# Supplementary Note: Substitutions in a Three-Helix Minibinder Modelled Against an RND Transporter

## The starting design

The target is an RND transporter from Hydrogenophaga, a member of a family best known for pumping compounds out of bacterial cells; the sequence used here may be only one domain of it.

Target sequence: MHQPSSRTLQRLAARLATTVLIGSATIAHSQTAPPAPASPAASPAASLPLVAAEVRKVDLRAGKITLKHGEIPNLEMPPMTMVFVVEDAALLDQLKPGDRVKFTADKRLGSYKVLTLQRDE

The binder is a 63-residue minibinder.

Starting binder sequence: PSEEERRRIERYARWFLRNMPDELMNIFIKFLRNGPGGLDEEELEILRSFMRSMYMYLKIMLQ

Predicted starting complex, target first:
Amino acid sequence: MHQPSSRTLQRLAARLATTVLIGSATIAHSQTAPPAPASPAASPAASLPLVAAEVRKVDLRAGKITLKHGEIPNLEMPPMTMVFVVEDAALLDQLKPGDRVKFTADKRLGSYKVLTLQRDE
Amino acid sequence: PSEEERRRIERYARWFLRNMPDELMNIFIKFLRNGPGGLDEEELEILRSFMRSMYMYLKIMLQ
């Protein structure tokens, strides 16, 4: 049985269909409800966990900082390097690449923002 | 791999699937479009750190 030219088209279509299927299975998997003792009802006791990080870059003009940080529990964010928005530029004035800091962050209006930041030295 | 490590990795994967930061998404799309040569040094560092976290997950799942 010959299927010369349609194999190329079928491979492209299968690639697109596979992407959709993966997305659907992911949604179903995410719906497992743990009994969550760290319940979000521990509402705004106000304090977010301080996270250790190393400053990689400071962008005063954009109001952003790139931090190589440890796990951020309130965001379930793994250890990584990421860009955060800093609305208070005074927090950035004293910082240089290589500095060690402790910070808190939260997600606001679709952005990850530094709320507090302090140098470790 | 221990059960504690599996749960930790699942939590990171859940973060990736549900809460991916816009900046990371943009870097990932740029990488898919242009390859690694299309990213600057900062973007490469961000992508590498993300891939390292996902590599830990894949290493456990491929055991």

Helix 1 of the binder carries residues such as R11 and W15, helix 2 runs through L24 and F31, and helix 3 holds E42 through S53. Short loops join them. The starting design has no settled placement on the target: the model does not commit to one way of docking it, so its individual contacts cannot be read.

Structures and outcomes alike are computed, not measured: each verdict on binding is a prediction that rests on a modelled interface. Each mutant below is compared with the best design so far, which at the outset is the starting design.

## Y12→F with E45→M

This mutant combines Y12→F on helix 1 with E45→M on helix 3. In this model, the pair appears to leave the binder worse at binding the target. The first substitution removes a hydroxyl group from the binder; the second swaps an acidic side chain for a greasy one. Neither position has a dependable contact before or after, so the contacts do not explain the result, and the two effects cannot be separated. The starting design stays the best so far.

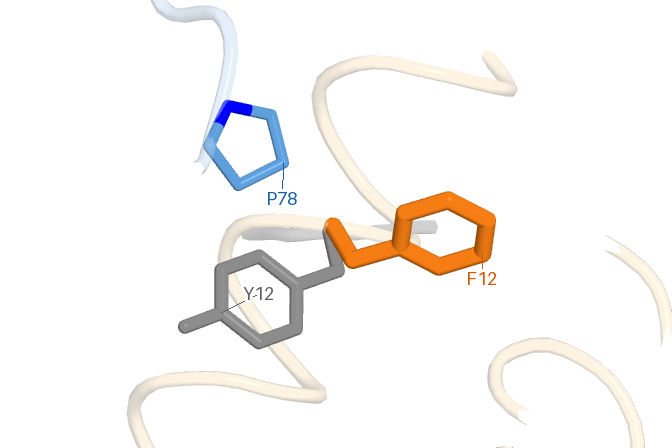
Close-up of Y12→F, with the old side chain in gray, the new one in orange and the target's P78 in blue. In every panel, a dashed line is a polar contact in that particular model; the text counts only contacts that most of the models share.

## E45→H

Here E45 on helix 3 changes alone, to histidine. Following this substitution, the binder is predicted to bind the target less tightly. Glutamate is negatively charged, while histidine is mostly neutral and carries a ring. The docking remains unsettled, so no contact accounts for the drop. Loss of the acid is a possible reason, since E45→M also removes it, though that mutant carries a second change. The starting design is kept.

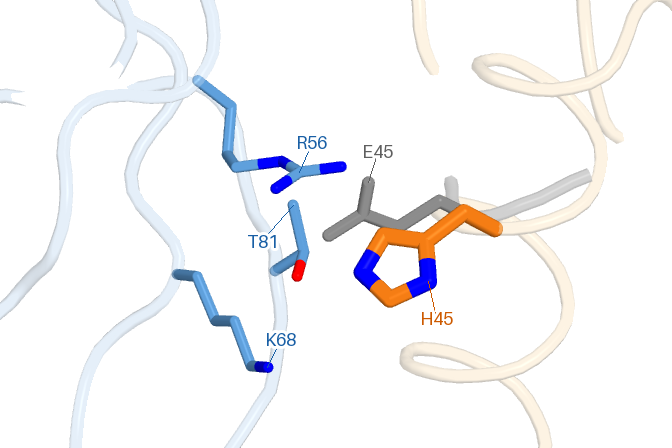
Close-up of E45→H, with the target's R56, K68 and T81 drawn.

## N26→K

The substitution N26→K places a long, positively charged side chain on helix 2, where a short polar one stood. With it applied, binding to the target is presumably maintained. The model gives no reliable contact for either residue. One inference is that position 26 tolerates a change of charge because little depends on it, but an unsettled pose cannot confirm that. The best design so far is unchanged.

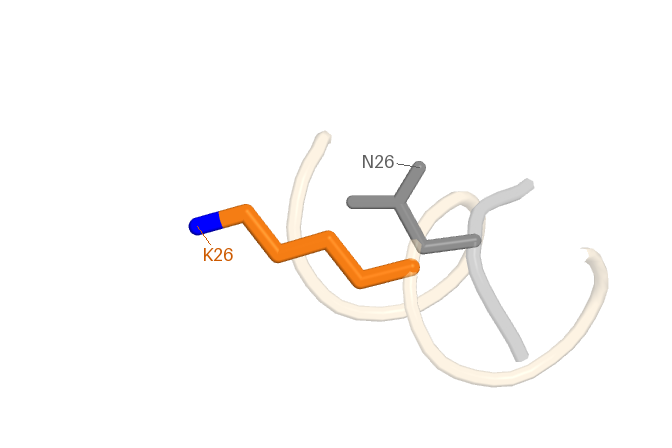
Close-up of N26→K, where no target residue is close enough to be drawn.

## P1→M

P1→M alters the first residue of the binder, in the loose stretch ahead of helix 1. The mutant is predicted to bind the target about the same. A rigid proline gives way to a flexible, hydrophobic methionine, and neither has a contact that can be trusted. Chain ends are often mobile, which may be why the swap matters so little. The starting design remains the reference.

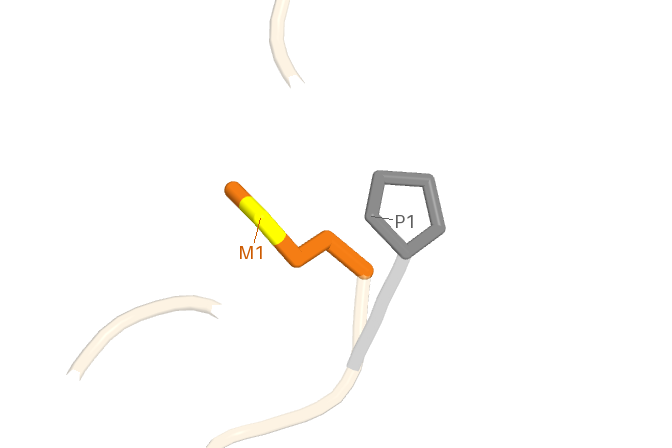
Close-up of P1→M, where no target residue is close enough to be drawn.

## R18→Q

This substitution, near the end of helix 1, removes a positive charge but keeps a polar side chain. Predicted binding after R18→Q is the same. Neither the arginine nor the glutamine has a firm contact in the model. The result suggests that the charge at position 18 is not needed by the starting design, although the contacts themselves are silent on the point. Nothing is carried forward.

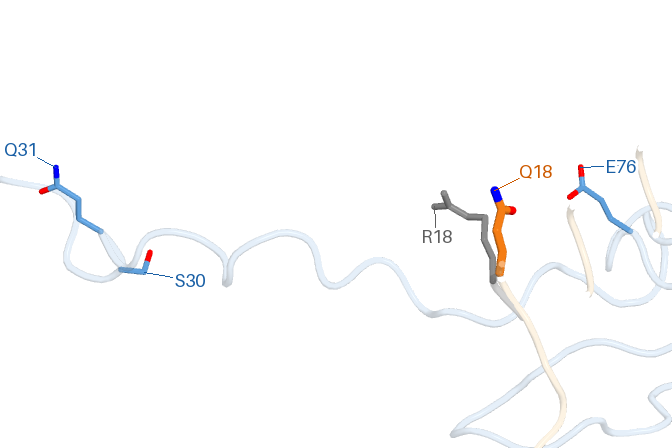
Close-up of R18→Q, with the target's S30, Q31 and E76 drawn.

## L17→K with D22→V

Two changes come together: L17→K on helix 1 and D22→V at the start of helix 2. In this model, they appear to leave the binder no better or worse at binding the target. One turns a hydrophobic residue into a charged one, and the other does the reverse. Because the pair is tested as a unit, two small effects could be cancelling, and no steady contact at either position helps to decide. The starting design stays in place.

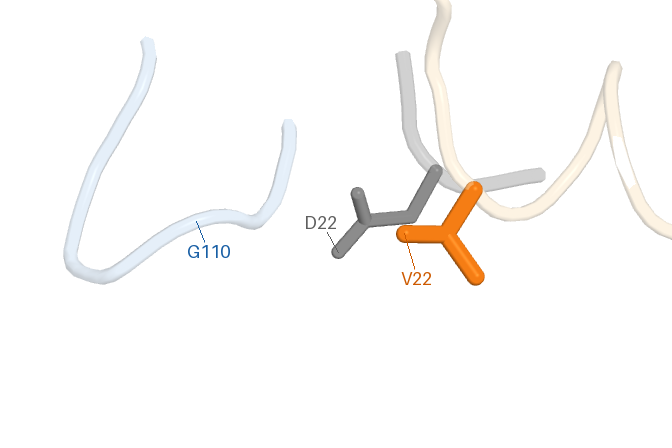
Close-up of D22→V, with the target's G110 drawn.

## R11→H

R11→H exchanges a long, charged side chain on helix 1 for a shorter, mostly neutral ring. Following the substitution, this binder is predicted to bind the target as tightly as the best design so far. No dependable contact appears for either residue, so the model offers no interaction that is lost or won. The arginine seems dispensable in this background, and the starting design is retained.

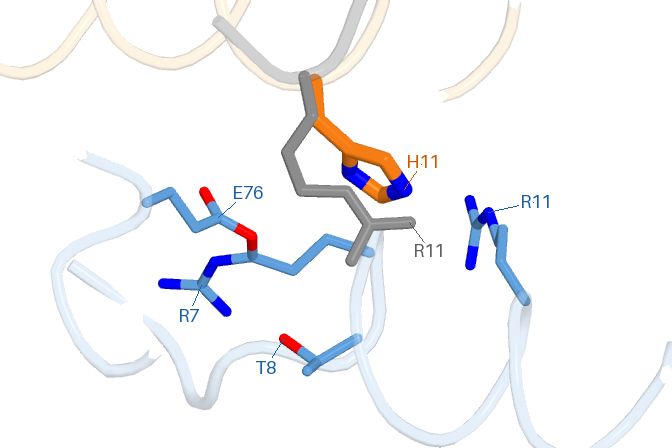
Close-up of R11→H, with the target's R7, T8, R11 and E76 drawn.

## A13→G

The substitution A13→G, in the middle of helix 1, removes a single methyl group. With it applied, binding to the target is presumably enhanced, and by a large margin. The model now settles on a placement, so contacts can be read from here on. G13 itself has no steady contact with the target, so the gain does not come from a new interaction at this position. The smaller residue may give the helix room to sit differently, but that is only an inference. This mutant becomes the best design so far.

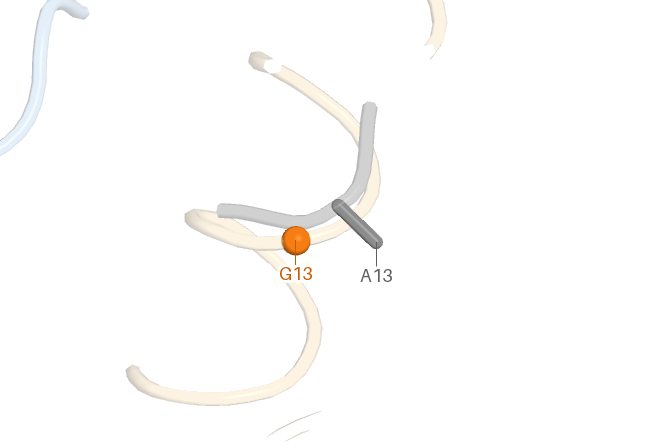
Close-up of A13→G, where no target residue is close enough to be drawn.

## L24→G

L24 lies on helix 2, where its hydrophobic side chain rests against the target's M82. L24→G strips that side chain away. The mutant is predicted to bind the target far worse. The settled placement disappears, and no contact for G24 can be relied on. The likely reason is the loss of greasy surface against a greasy methionine. The A13→G design remains the best so far.

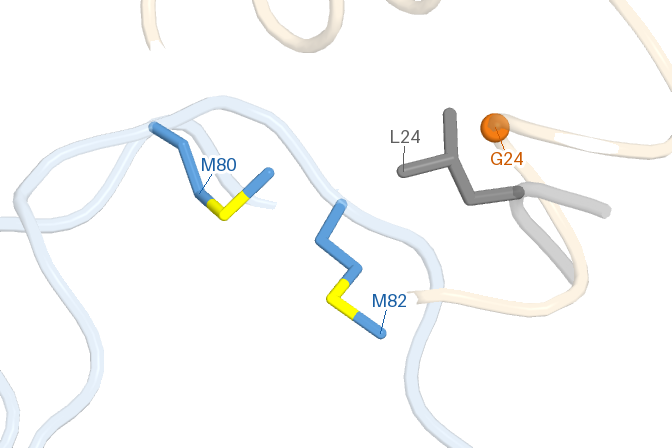
Close-up of L24→G, with the target's M80 and M82 drawn.

## E42→D with I46→V

This mutant shortens two side chains on helix 3, through E42→D and I46→V. Predicted binding afterwards is much weaker. E42 had made a salt bridge with the target's K57 and a hydrogen bond to its T66; D42 keeps only packing, against R56 and K57. I46 had touched T66, T81 and M82, while V46 reaches T81 alone. The binder shifts, and its D40 picks up a salt bridge with K57. Shorter reach may explain the losses, but the pair does not show which substitution costs more. The best design so far stands.

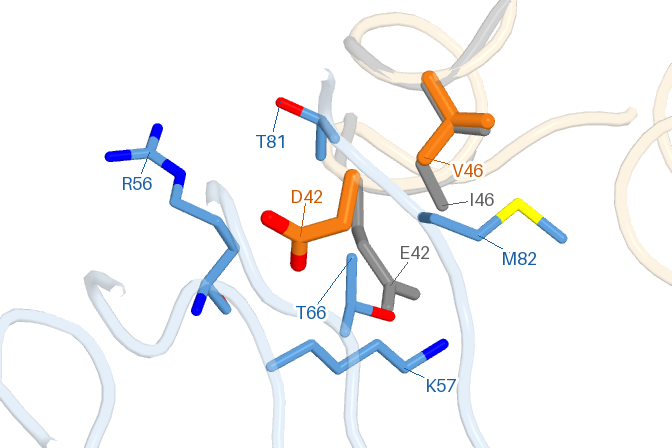
Close-up of E42→D and I46→V, with the target's R56, K57, T66, T81 and M82 drawn.

## E42→D

Now E42→D is made alone. In this model, it appears to leave the binder worse at binding the target, a plain drop rather than a large one. D42 still packs against the target's K57 but loses its salt bridge there, along with the hydrogen bond and packing at T66. D40 again forms a salt bridge with K57 as the pose moves, without making up the difference. Aspartate has the same charge as glutamate on a shorter side chain, so reach is the probable issue. The A13→G design is kept.

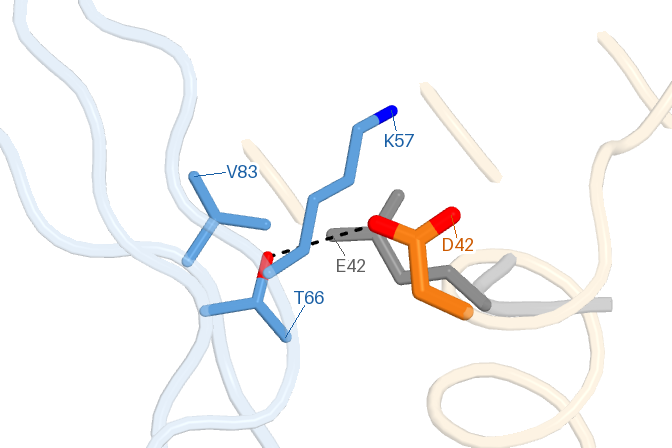
Close-up of E42→D, with the target's K57, T66 and V83 drawn.

## W15→Y

W15 on helix 1 is a broad contact: it packs against the target's E76, M77, P78 and Y112, and its side chain hydrogen-bonds to the backbone of L75. W15→Y substitutes a smaller aromatic residue. Following it, this binder is predicted to bind the target much less tightly. Y15 only grazes L75, E76, K107 and Y112. The pose shifts, and the binder also loses R11's salt bridge with E71, Y12's packing on P79 and E23's packing on M82; a backbone hydrogen bond from N19 to K107 is gained. Tyrosine's smaller surface is a reasonable explanation. The best design so far does not change.

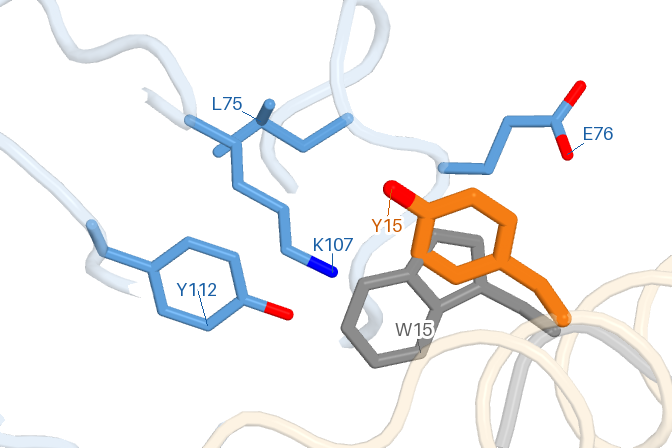
Close-up of W15→Y, with the target's L75, E76, K107 and Y112 drawn.

## L17→W with E42→D

This mutant joins L17→W on helix 1 to E42→D on helix 3. With both applied, binding to the target is presumably reduced, and severely. L17 had no steady contact to lose, whereas E42 had its salt bridge with K57 and its hydrogen bond to T66. Afterwards the placement is no longer settled. E42→D alone gives a smaller drop, so the bulky tryptophan may add to the harm, but it is never tested by itself. The A13→G design carries on.

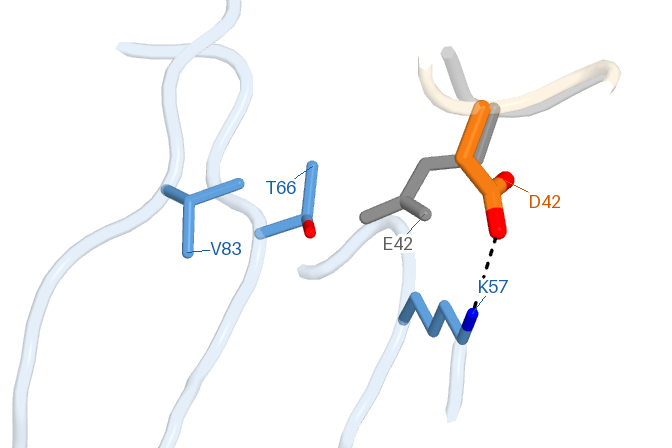
Close-up of E42→D, with the target's K57, T66 and V83 drawn.

## F31→K

F31→K puts a positive charge where helix 2 had an aromatic ring. The mutant is predicted to bind the target far worse. Yet neither F31 nor K31 has a steady contact with the target, so the interface does not explain the fall. A hydrophobic residue may instead be helping the binder hold its own shape, a role that charged lysine would fill poorly. The best design so far is unchanged.

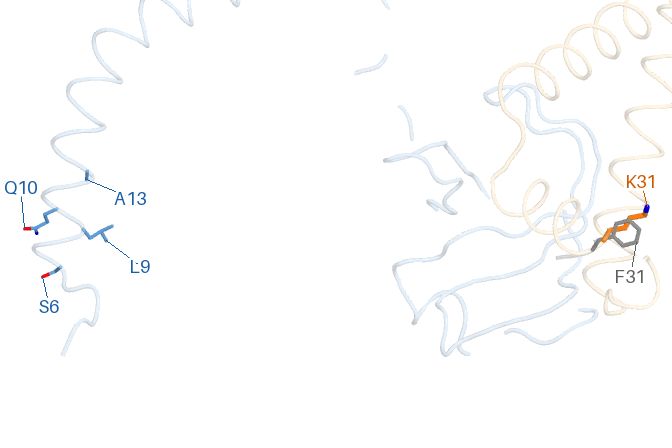
Close-up of F31→K, with the target's S6, L9, Q10 and A13 drawn.

## Y12→D with S53→Y

Here an aromatic residue leaves helix 1 through Y12→D, and another arrives on helix 3 through S53→Y. Predicted binding after the pair is stronger. Y12 had hydrogen-bonded to the target's E71 and packed on E71, P78 and P79; D12 touches only P78. S53 had no steady contact, but Y53 packs on P78 and its side chain hydrogen-bonds to the backbone of P79.

The pose also shifts. N19 gains a backbone hydrogen bond to Y112, D40 a salt bridge with K57, and E42 packing on R56, while E42 gives up its salt bridge with K57 and its contacts with T66. Aromatic rings suit proline surfaces, so Y53 may well contribute, but the two substitutions are not separated. Both are carried forward in the new best design so far.

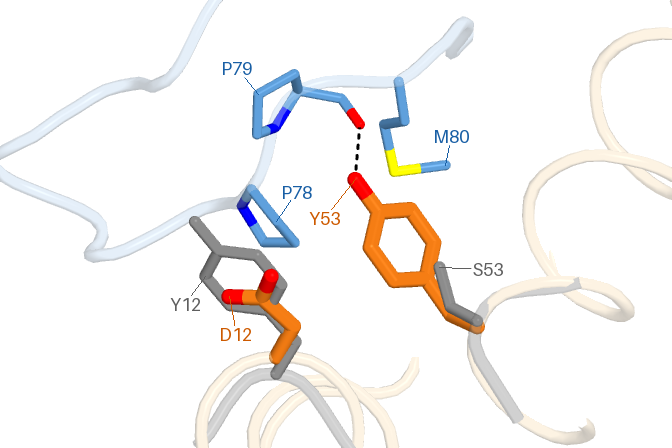
Close-up of Y12→D and S53→Y, with the target's P78, P79 and M80 drawn.

## I46→V

I46→V trims one carbon from a hydrophobic side chain on helix 3, this time with E42 intact. In this model, it appears to leave the binder better at binding the target. V46 keeps the same partners as I46, the target's T81 and M82. The changes lie around it: E45 now packs on R56, while S49 packs on M80 and its side chain hydrogen-bonds to the backbone of T81. E23 loses its packing on M82. The slimmer side chain may let helix 3 sit more favorably. The substitution is kept, giving a new best design so far.

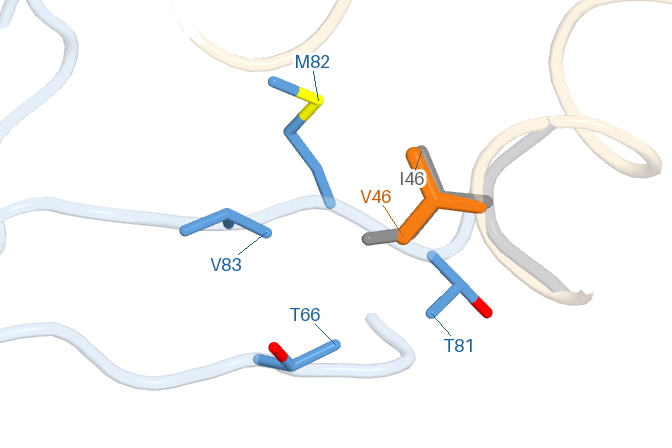
Close-up of I46→V, with the target's T66, T81, M82 and V83 drawn.

## P36→V with E42→D

This mutant pairs P36→V, in the loop before helix 3, with E42→D. Following the two substitutions, the binder is predicted to bind the target less tightly. Position 36 has no steady contact with either residue. E42 had packed on the target's R56 and K57; D42 packs on K57 alone, though it forms a salt bridge there. S49 also loses its packing on M80. Aspartate's shorter reach could again be the cause, but a share from P36→V cannot be excluded. The best design so far stays as it was.

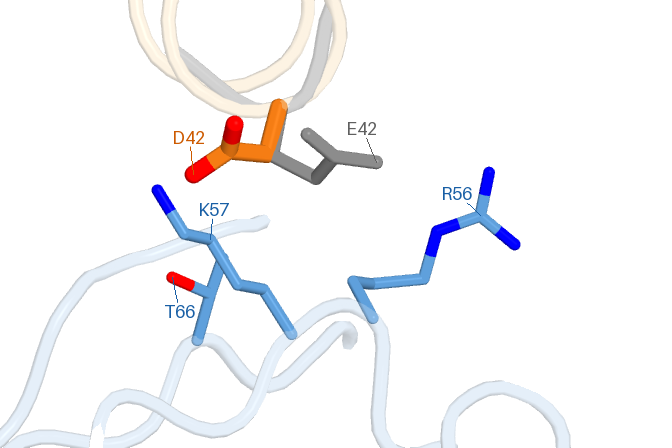
Close-up of E42→D, with the target's R56, K57 and T66 drawn.

## L24→G, on the current best design

L24→G returns, now in the background that includes Y53 and V46. With it applied, binding to the target is presumably reduced, again by a large margin. L24 had packed on the target's M82, which G24 scarcely meets. W15 loses its hydrogen bond to the backbone of E76 and its packing on Y112, and F16 loses P78. New contacts form, including an R11 salt bridge with E71, W15 packing on M80 and an N19 hydrogen bond to Y112, yet they do not compensate. The missing hydrophobic side chain is the likely reason. The best design so far is retained.

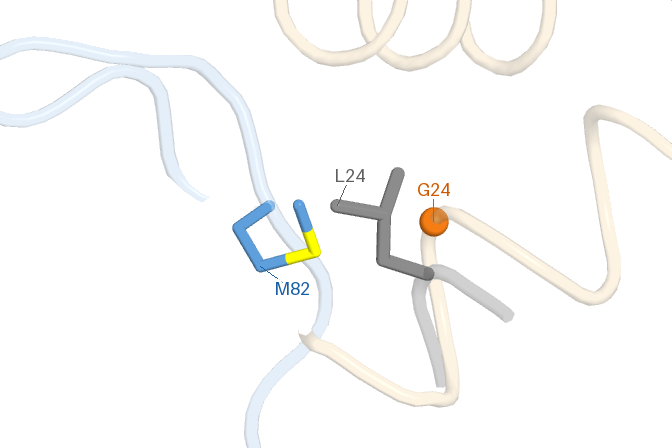
Close-up of L24→G, with the target's M82 drawn.

## L24→G with L47→V

The last mutant adds L47→V, on helix 3, to L24→G. It is predicted to bind the target far worse. G24 again makes only slight contact with M82, while position 47 has no steady contact before or after. The pose shifts: F16 loses P78, and E45 loses both its packing on R56 and its hydrogen bond to T81. W15 and Y53 gain packing on M80, and E23 on K64. Since L24→G alone also gives a large drop, it probably matters here, but any effect of L47→V stays hidden. This mutant is not carried forward.

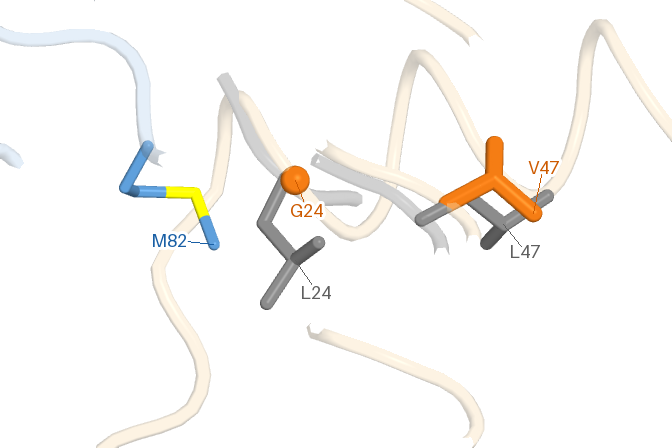
Close-up of L24→G and L47→V, with the target's M82 drawn.

## The final design

The overall best is the design that carries Y12→D, A13→G, I46→V and S53→Y. It is predicted to bind far better than the starting design, and the model settles on its placement.

Final binder sequence: PSEEERRRIERDGRWFLRNMPDELMNIFIKFLRNGPGGLDEEELEVLRSFMRYMYMYLKIMLQ

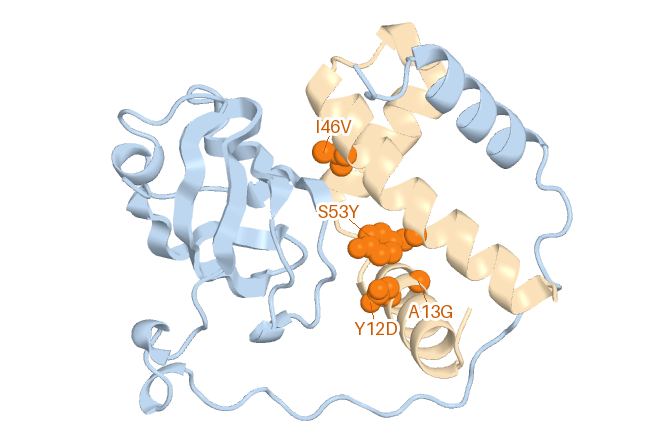
The whole final complex, with the target in pale blue, the binder in pale orange and the side chains that differ from the start as orange spheres.

## What this target wants from a binder

The predictions favor a binder that covers a greasy patch on the target, formed by M77, P78, P79, M80 and M82, and places acidic groups beside the basic R56 and K57.

On helix 1, position 15 favors tryptophan, whose wide ring system packs on E76, M77, P78 and Y112 while its side chain hydrogen-bonds to the backbone of L75 and E76. Tyrosine, the only alternative tried, is predicted to be much weaker. F16 adds packing on P78 and M80, though it is never varied. Glycine at position 13 is strongly favored over alanine, for reasons the contacts do not show.

On helix 2, position 24 needs a sizeable hydrophobic side chain against M82; glycine does badly every time it appears. F31 is best left hydrophobic, even without touching the target, since lysine there is predicted to be far worse.

On helix 3, position 42 favors glutamate over aspartate: the shorter acid is worse alone and in every combination tried. An acid also looks preferable at position 45, where the final model shows a salt bridge with R56 and a hydrogen bond to T81. Histidine and methionine both fare worse there, although methionine is tried only alongside Y12→F, and both before the pose settles. Valine at position 46 helps when E42 is present; the earlier pairing with D42 fares poorly. Tyrosine at position 53 suits P78 and P79, but its benefit is known only together with Y12→D.

Changes at positions 1, 11, 18 and 26, and the joint change at 17 and 22, make little predicted difference. They are tested only on the unsettled starting design, so that tolerance may not carry over to the final one. Above all, the predictions advise against removing hydrophobic bulk at position 24, shrinking the tryptophan at 15 or shortening the acid at 42.